# Mutating a nanobody against a bacterial CSD domain-containing protein

The target was a CSD domain-containing protein from bacteria: MSDRQTGTVKWFDRVKGYGFIVQAQGPELFVHHKSVNGGHAVKQLIAGQPVSYIAAEGKLGKGMQAEHVEAL

The starting nanobody, numbered sequentially rather than by an antibody scheme: QVKLEESGGGLVQAGGSLRLSCAASGRISSIDLMGWFRQTPGKERELVAAIPWSDGGAHYADSVKGRFTISRDNAKSTVYLQMNSLKPEDTAVYYCAAYDDERNSWYWGPGTQVTVSS

Predicted starting complex, target first:
Amino acid sequence: MSDRQTGTVKWFDRVKGYGFIVQAQGPELFVHHKSVNGGHAVKQLIAGQPVSYIAAEGKLGKGMQAEHVEAL
Amino acid sequence: QVKLEESGGGLVQAGGSLRLSCAASGRISSIDLMGWFRQTPGKERELVAAIPWSDGGAHYADSVKGRFTISRDNAKSTVYLQMNSLKPEDTAVYYCAAYDDERNSWYWGPGTQVTVSS
Repeated sequence: MSDRQTGTVKWFDRVKGYGFIVQAQGPELFVHHKSVNGGHAVKQLIAGQPVSYIAAEGKLGKGMQAEHVEAL
Repeated sequence: QVKLEESGGGLVQAGGSLRLSCAASGRISSIDLMGWFRQTPGKERELVAAIPWSDGGAHYADSVKGRFTISRDNAKSTVYLQMNSLKPEDTAVYYCAAYDDERNSWYWGPGTQVTVSS
């Protein structure tokens, strides 16, 4: 069972398609547009946007990043 | 594969400065973003600073704004972290990281220790 968490987008570069989320607990969490649920038109986030997500370890290493991200 | 090699860590007195370097080599064409993370024992790695591989502004953790500067030399495939006004709470292993857009994942260097004594 995966735990969904909530947080707030700290910044998101809409041209490059990535940014970071301020989590309620823990360090800032990387988010890439490919991990945002929905179609291409909804895969952009903005600073201050509340989101839900699953924190997961990336395939190449030990760093955590946001997956299954939904704008709230 | 992408290889990242850090250098420049060490022991420094509070208030001092260090400059970290990270050279990237290998298949770097899909790297969108490079940066520095740090980790103390028992904690997750946390963002310190990140800079886009192409045009765009650098991003910093709030705890280091005004003290640290990230920069990039594309000709050398190298990023730097200038760390000024160091504090004991900056003590950590500092990891160079490169985000690979194709794999949606970060490559990591082996890390370099920074120790700030009071």

Every gain, loss and tie described here, like every structure, was computed rather than measured.

## Asp101 to Met and Tyr107 to His

In the binder's CDR3 loop, Asp101 hydrogen-bonded to target His32 and held target Lys34 through a salt bridge and a backbone hydrogen bond. Binder Tyr107 rested on target Leu60.

In simulations, this mutant bound about as favorably as the starting design, which remained the running best. Met101 packed against target His32, His107 grazed target Lys59, and the pose shifted. New framework contacts with target Met64 may have offset the lost polar bonds.

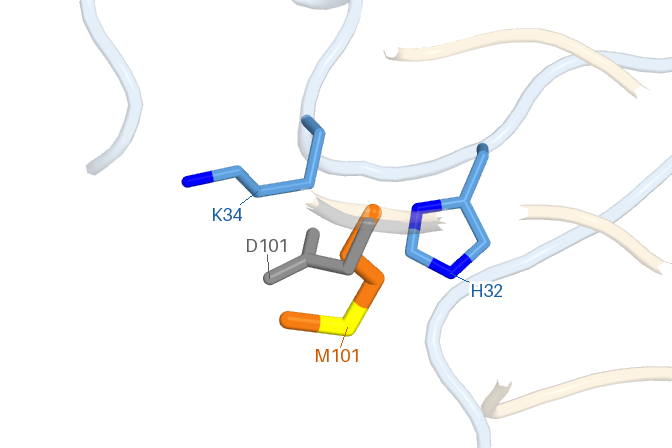
Asp101 to Met near target His32 and Lys34, with the old binder overlaid on the new pose (old side chain gray, new orange, target residues blue). Only one of the repeated predictions is pictured each time, with dashes for its possible hydrogen bonds; the text counts only contacts that most of the models share.

## Pro52 to Ser

Pro52, in the binder's CDR2, lay against target Lys16. The predicted call for serine was enhanced binding, and this mutant became the running best.

Ser52 only brushed target Lys16 and Tyr18, but binder Asp32 gained a side-chain hydrogen bond to that tyrosine. Replacing the rigid proline may have let neighboring residues settle better.

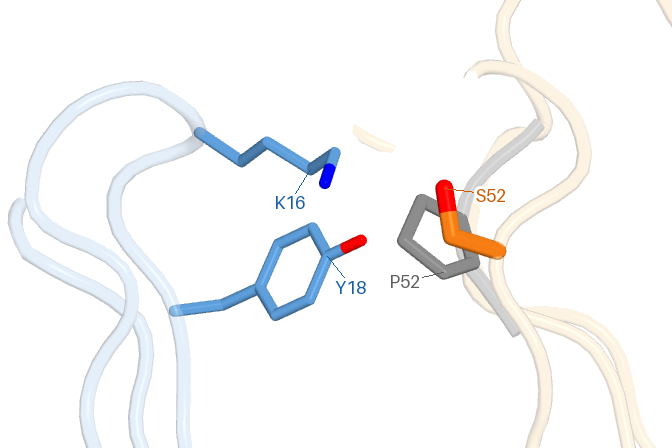
Pro52 to Ser beside target Lys16 and Tyr18.

## Ser52 to Gly and Ser54 to Leu

Both CDR2 serines lightly touched target Lys16, and Ser52 also reached target Tyr18. The computed verdict on the pair was a loss.

Gly52 made no lasting contact, and Leu54 remained marginal. Binder Asp32 fell back to a backbone bond with target Tyr18, and binder Asp55 lost its salt bridge to target Lys16. Glycine may have loosened the loop, though either mutation could have been responsible.

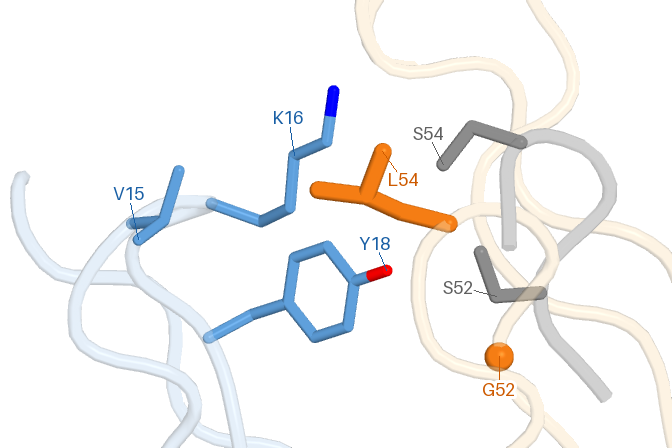
Ser52 to Gly and Ser54 to Leu with target Val15, Lys16 and Tyr18.

## Tyr99 to His and Glu102 to Asp

In CDR3, Tyr99 sat against target Phe30 and His32, while Glu102 had no stable partner. With both mutations, the binder was expected to bind more tightly, and both were carried forward.

His99 kept the aromatic packing and added a hydrogen bond to target Gln65. Asp102 made a backbone hydrogen bond to target Lys34. Either addition could have helped.

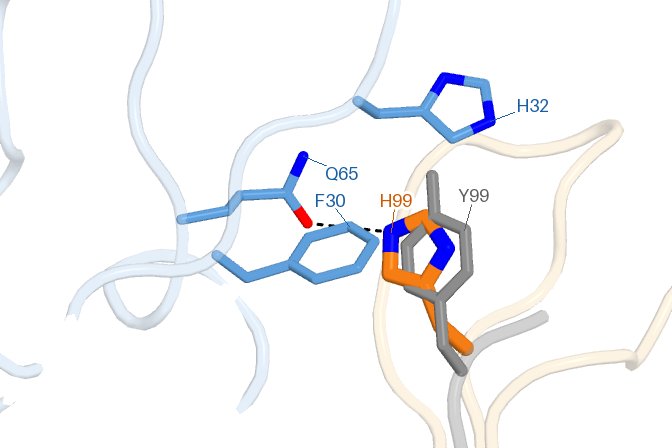
Tyr99 to His among target Phe30, His32 and Gln65.

## Ser52 to Pro and Asp101 to Glu

Binder Ser52 now packed against target Lys16 and hydrogen-bonded to it. Binder Asp101 bonded to target His32 and had a backbone bond with target Lys34. In the modelled complex, this mutant bound less favorably than the running best.

Pro52 kept only the packing and Glu101 only the backbone bond. Each position thus gave up a hydrogen bond, plausibly explaining the decline.

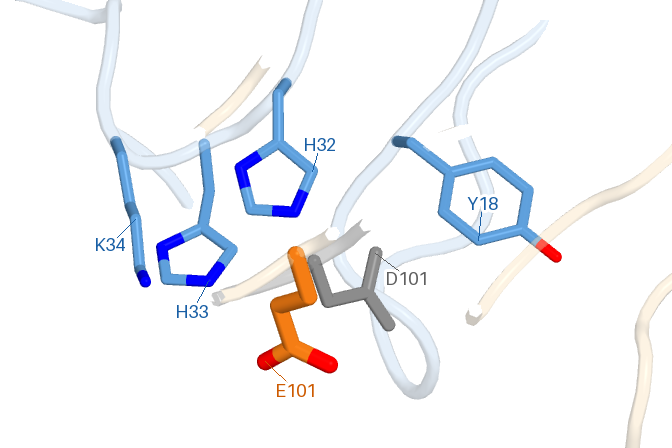
Asp101 to Glu near target Tyr18, His32, His33 and Lys34.

## Asp55 to Tyr

Asp55 in CDR2 formed a salt bridge with target Lys16 but also sat near the like-charged target Asp13. The prediction for tyrosine was reduced binding.

Tyr55 leaned on target Val15 and Lys16, and binder Asp32 picked up a salt bridge to that lysine. The original charge pair was apparently worth more than these replacements, despite the nearby repulsion.

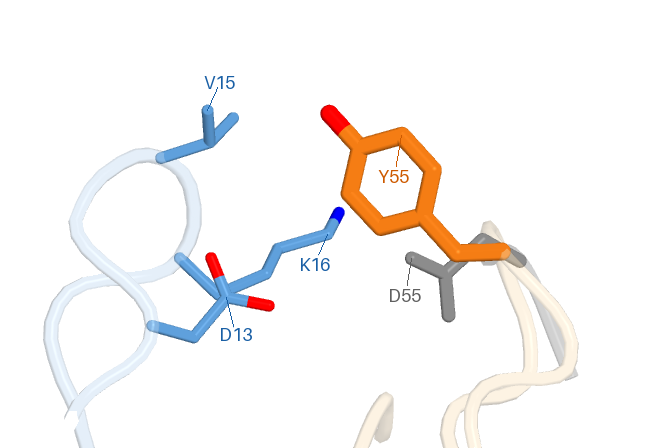
Asp55 to Tyr beside target Asp13, Val15 and Lys16.

## Leu33 to Trp and Ser54 to Arg

Leu33 in CDR1 nestled against target Tyr18, Phe20 and Phe30, while binder Ser54 skimmed target Lys16. The predicted verdict was a large loss.

No reliable pose emerged, so there were no contacts to interpret. Tryptophan may have been too bulky for the aromatic patch, or arginine may have repelled the lysine.

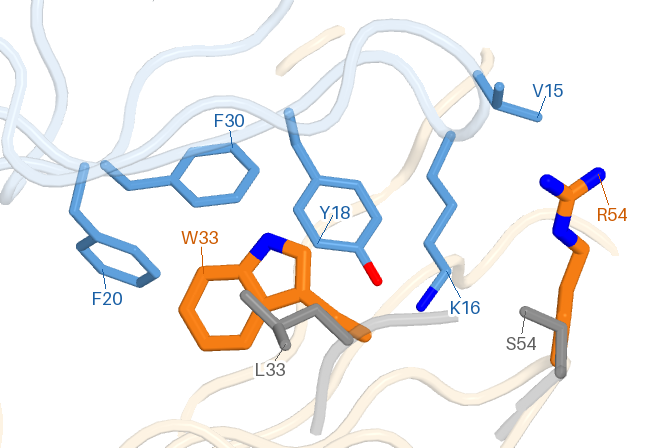
Leu33 to Trp and Ser54 to Arg with target Lys16, Tyr18, Phe20 and Phe30.

## Asp55 to Trp and Trp106 to Gln

Binder Asp55 paired with target Lys16. Trp106 in CDR3 packed against target Phe30 and hydrogen-bonded to the backbone of target Met64. With these mutations, the binder was expected to bind far less tightly.

This complex could not be modelled with confidence. Removing a salt bridge and a large aromatic contact together was probably too costly, though their shares were unknown.

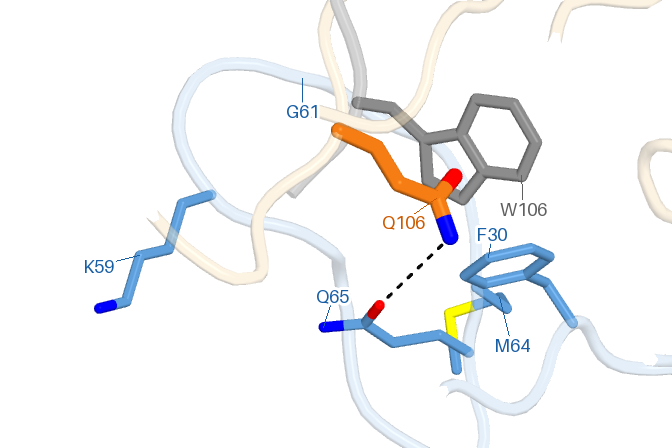
Trp106 to Gln near target Phe30, Met64 and Gln65.

## Ser52 to Pro and Ser105 to Thr

Binder Ser52 hydrogen-bonded to target Lys16, and Ser105 in CDR3 just reached target Gln65. Simulations had this mutant binding less favorably than the running best.

Thr105 was as peripheral as the serine. Pro52 lacked the hydrogen bond, and binder Asp32 lost its bond to target Tyr18. Given the earlier single mutation at position 52, proline was the likelier cause.

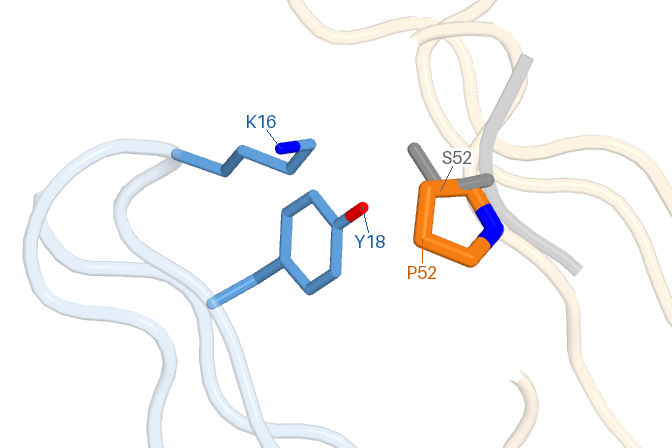
Ser52 to Pro beside target Lys16 and Tyr18.

## Leu33 to Pro and Ser105 to Asp

Binder Leu33 touched target Tyr18, Phe20 and Phe30, while binder Ser105 grazed target Gln65. The predicted call was enhanced binding, making this the new running best.

Pro33 kept target Tyr18 and Phe30, and binder His59 gained contacts with target Lys10, Trp11 and Phe20. Asp105 packed against target Lys62, where opposite charges may have helped even without a salt bridge. Neither mutation could be credited alone.

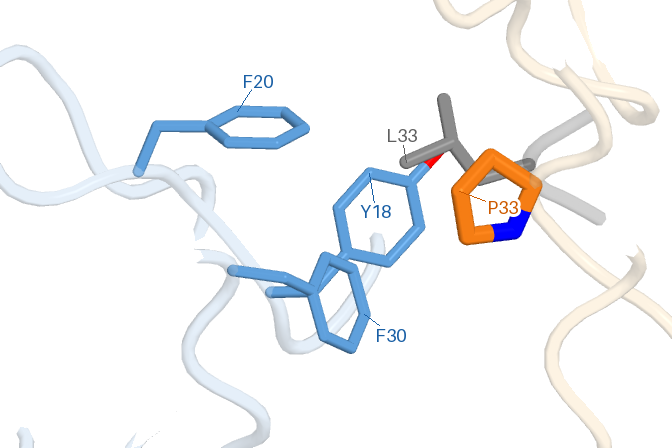
Leu33 to Pro with target Tyr18, Phe20 and Phe30.

## Asp32 to Leu and Asp105 to Leu

Asp32 in CDR1 both packed against and hydrogen-bonded to target Tyr18, and binder Asp105 touched target Lys62. The computed verdict on two leucines was a heavy loss.

Leu32 kept the packing without the hydrogen bond, and Leu105 found no steady partner. One or both sites seemed to need polar chemistry that a similarly shaped hydrocarbon could not supply.

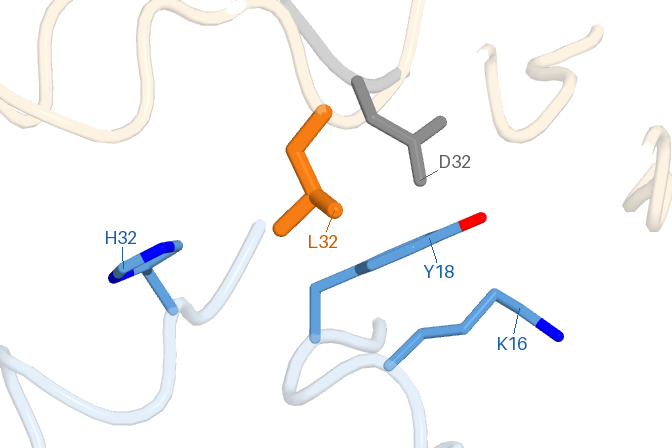
Asp32 to Leu near target Lys16, Tyr18 and His32.

## Asp105 to Lys

This mutation reversed the charge of the binder residue lying against target Lys62. With lysine there, the binder was expected to bind less tightly.

Lys105 had no stable target contact, and binder His99 lost its hydrogen bond to target Gln65. Repulsion between the lysines was a likely reason, suggesting that this position preferred an acid.

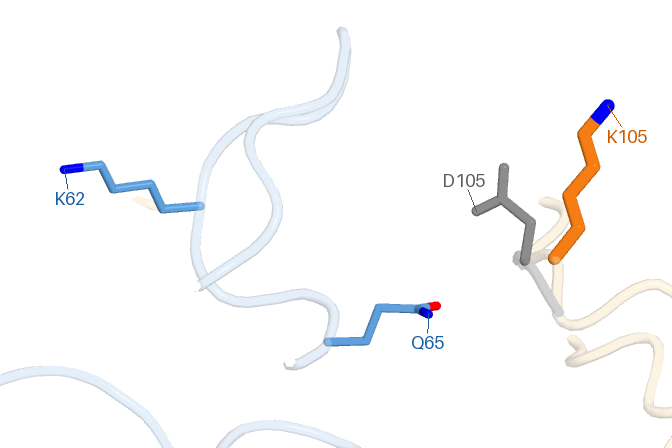
Asp105 to Lys with target Lys62 and Gln65.

## Ser52 to Ala and Asp105 to Ile

Binder Ser52 and Asp105 rested on target Lys16 and Lys62, respectively. In simulations, the double mutant bound far less favorably than the running best.

Ala52 preserved its packing, but Ile105 left target Lys62 and merely brushed target Gln65. Losing the acid may again have hurt, although the missing serine hydroxyl could also have mattered.

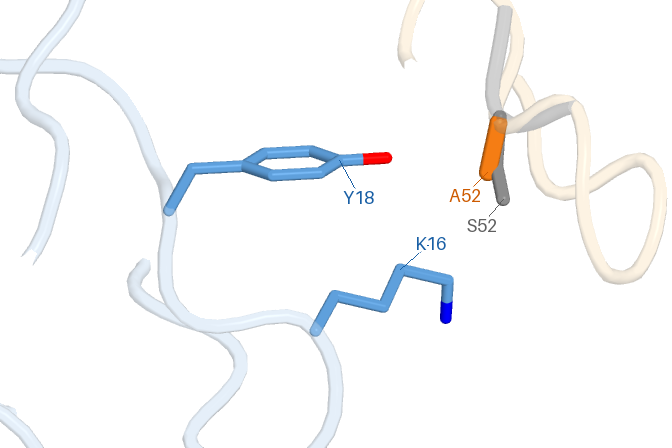
Ser52 to Ala beside target Lys16 and Tyr18.

## Ser52 to Thr

Threonine added one methyl group to binder Ser52, which packed against target Lys16. The prediction was sharply reduced binding.

Thr52 traded that packing for a hydrogen bond to target Tyr18, and binder Asp105 lost touch with target Lys62. A branched side chain may have fitted poorly, but the contacts did not explain so large a drop.

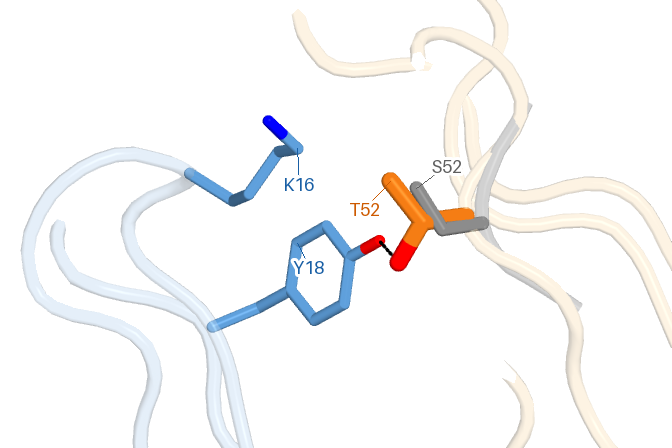
Ser52 to Thr near target Lys16 and Tyr18.

## Ser54 to Leu and Asp55 to Tyr

In CDR2, Ser54 skimmed target Lys16 and Asp55 formed a salt bridge with it. The modelled verdict was a large loss.

Leu54 made no lasting contact, Tyr55 lay on target Val15 and Lys16, and binder Asp32 lost its hold on target Tyr18. As with tyrosine alone, giving up the charge at position 55 probably contributed.

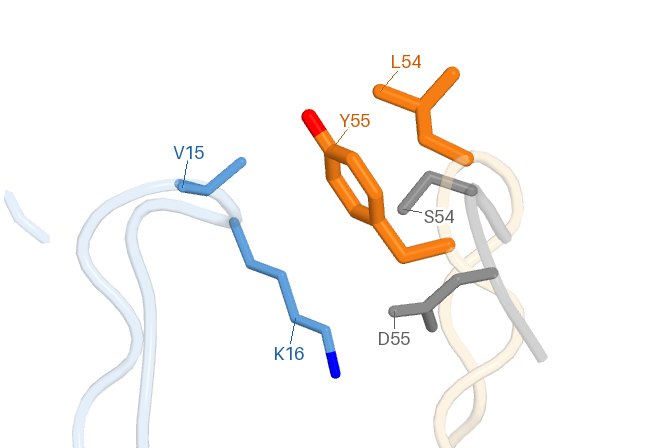
Ser54 to Leu and Asp55 to Tyr with target Val15 and Lys16.

## Ser54 to Pro and His99 to Tyr

Binder Ser54 hardly touched target Lys16, while binder His99 packed against target Phe30 and His32 and bonded to target Gln65. With this pair, the binder was expected to bind less tightly.

Pro54 stayed marginal and Tyr99 kept all of histidine's partners, so local contacts explained little. The cost may have been indirect, since binder His59 lost its packing against target Lys10 and its hydrogen bond to target Trp11.

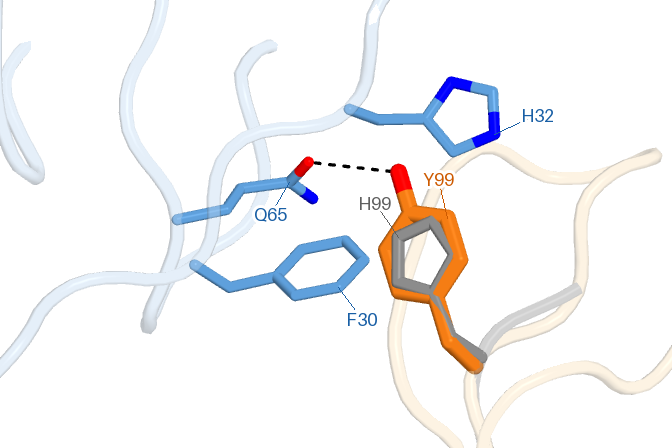
His99 to Tyr among target Phe30, His32 and Gln65.

## Pro33 to Ile and Arg103 to Glu

Binder Pro33 sat on target Tyr18 and Phe30, and Arg103 in CDR3 made a backbone hydrogen bond with target Lys62. The predicted verdict was a steep loss.

Ile33 kept both aromatic contacts, but Glu103 disengaged, and framework residues Phe37 and Arg45 came away from target Met64. The charge reversal may have rearranged CDR3, though the isoleucine could not be ruled out.

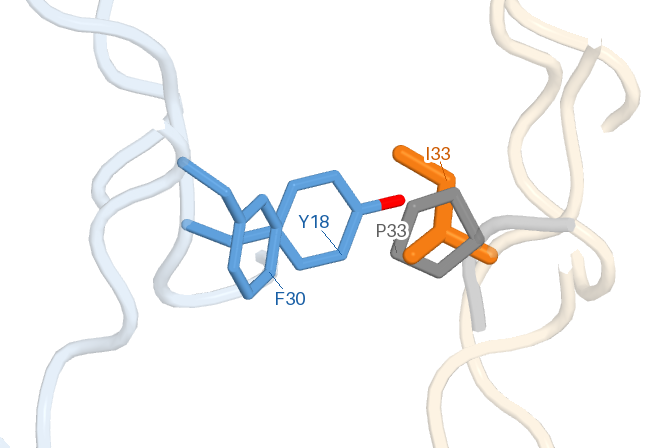
Pro33 to Ile against target Tyr18 and Phe30.

## What the target wanted from a binder

The overall best design carried Leu33 to Pro, Pro52 to Ser, Tyr99 to His, Glu102 to Asp and Ser105 to Asp. It had a confidently modelled interface and was predicted to bind far better than the starting nanobody.

Its sequence was: QVKLEESGGGLVQAGGSLRLSCAASGRISSIDPMGWFRQTPGKERELVAAISWSDGGAHYADSVKGRFTISRDNAKSTVYLQMNSLKPEDTAVYYCAAHDDDRNDWYWGPGTQVTVSS

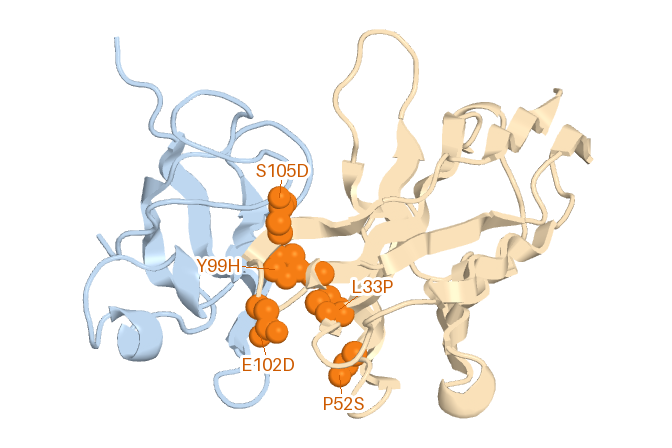
The whole final complex, with the target pale blue, the binder pale orange and the side chains that differ from the start as orange spheres.

The predictions favored covering the target's aromatic patch of Tyr18, Phe20 and Phe30 with nonpolar or ring-shaped side chains, here binder Pro33, Leu47, His59, His99 and Trp106. Around that patch they favored hydrogen-bonding groups: binder Asp32 for target Tyr18, binder Asp101 for target His32, and binder His99 and Asn104 for target Gln65.

They also favored acids facing the target's lysines, with binder Asp55 at target Lys16 and binder Asp105 at target Lys62, and a small, unbranched serine at binder position 52. These three preferences had the cleanest support, because single mutants tested each.

The predictions argued against proline or threonine at binder position 52, aromatics at 55 and a positive charge at 105. On the weaker evidence of paired mutations, they also disfavored tryptophan at 33, hydrophobic replacements for Asp32 or Asp105, and giving up Trp106.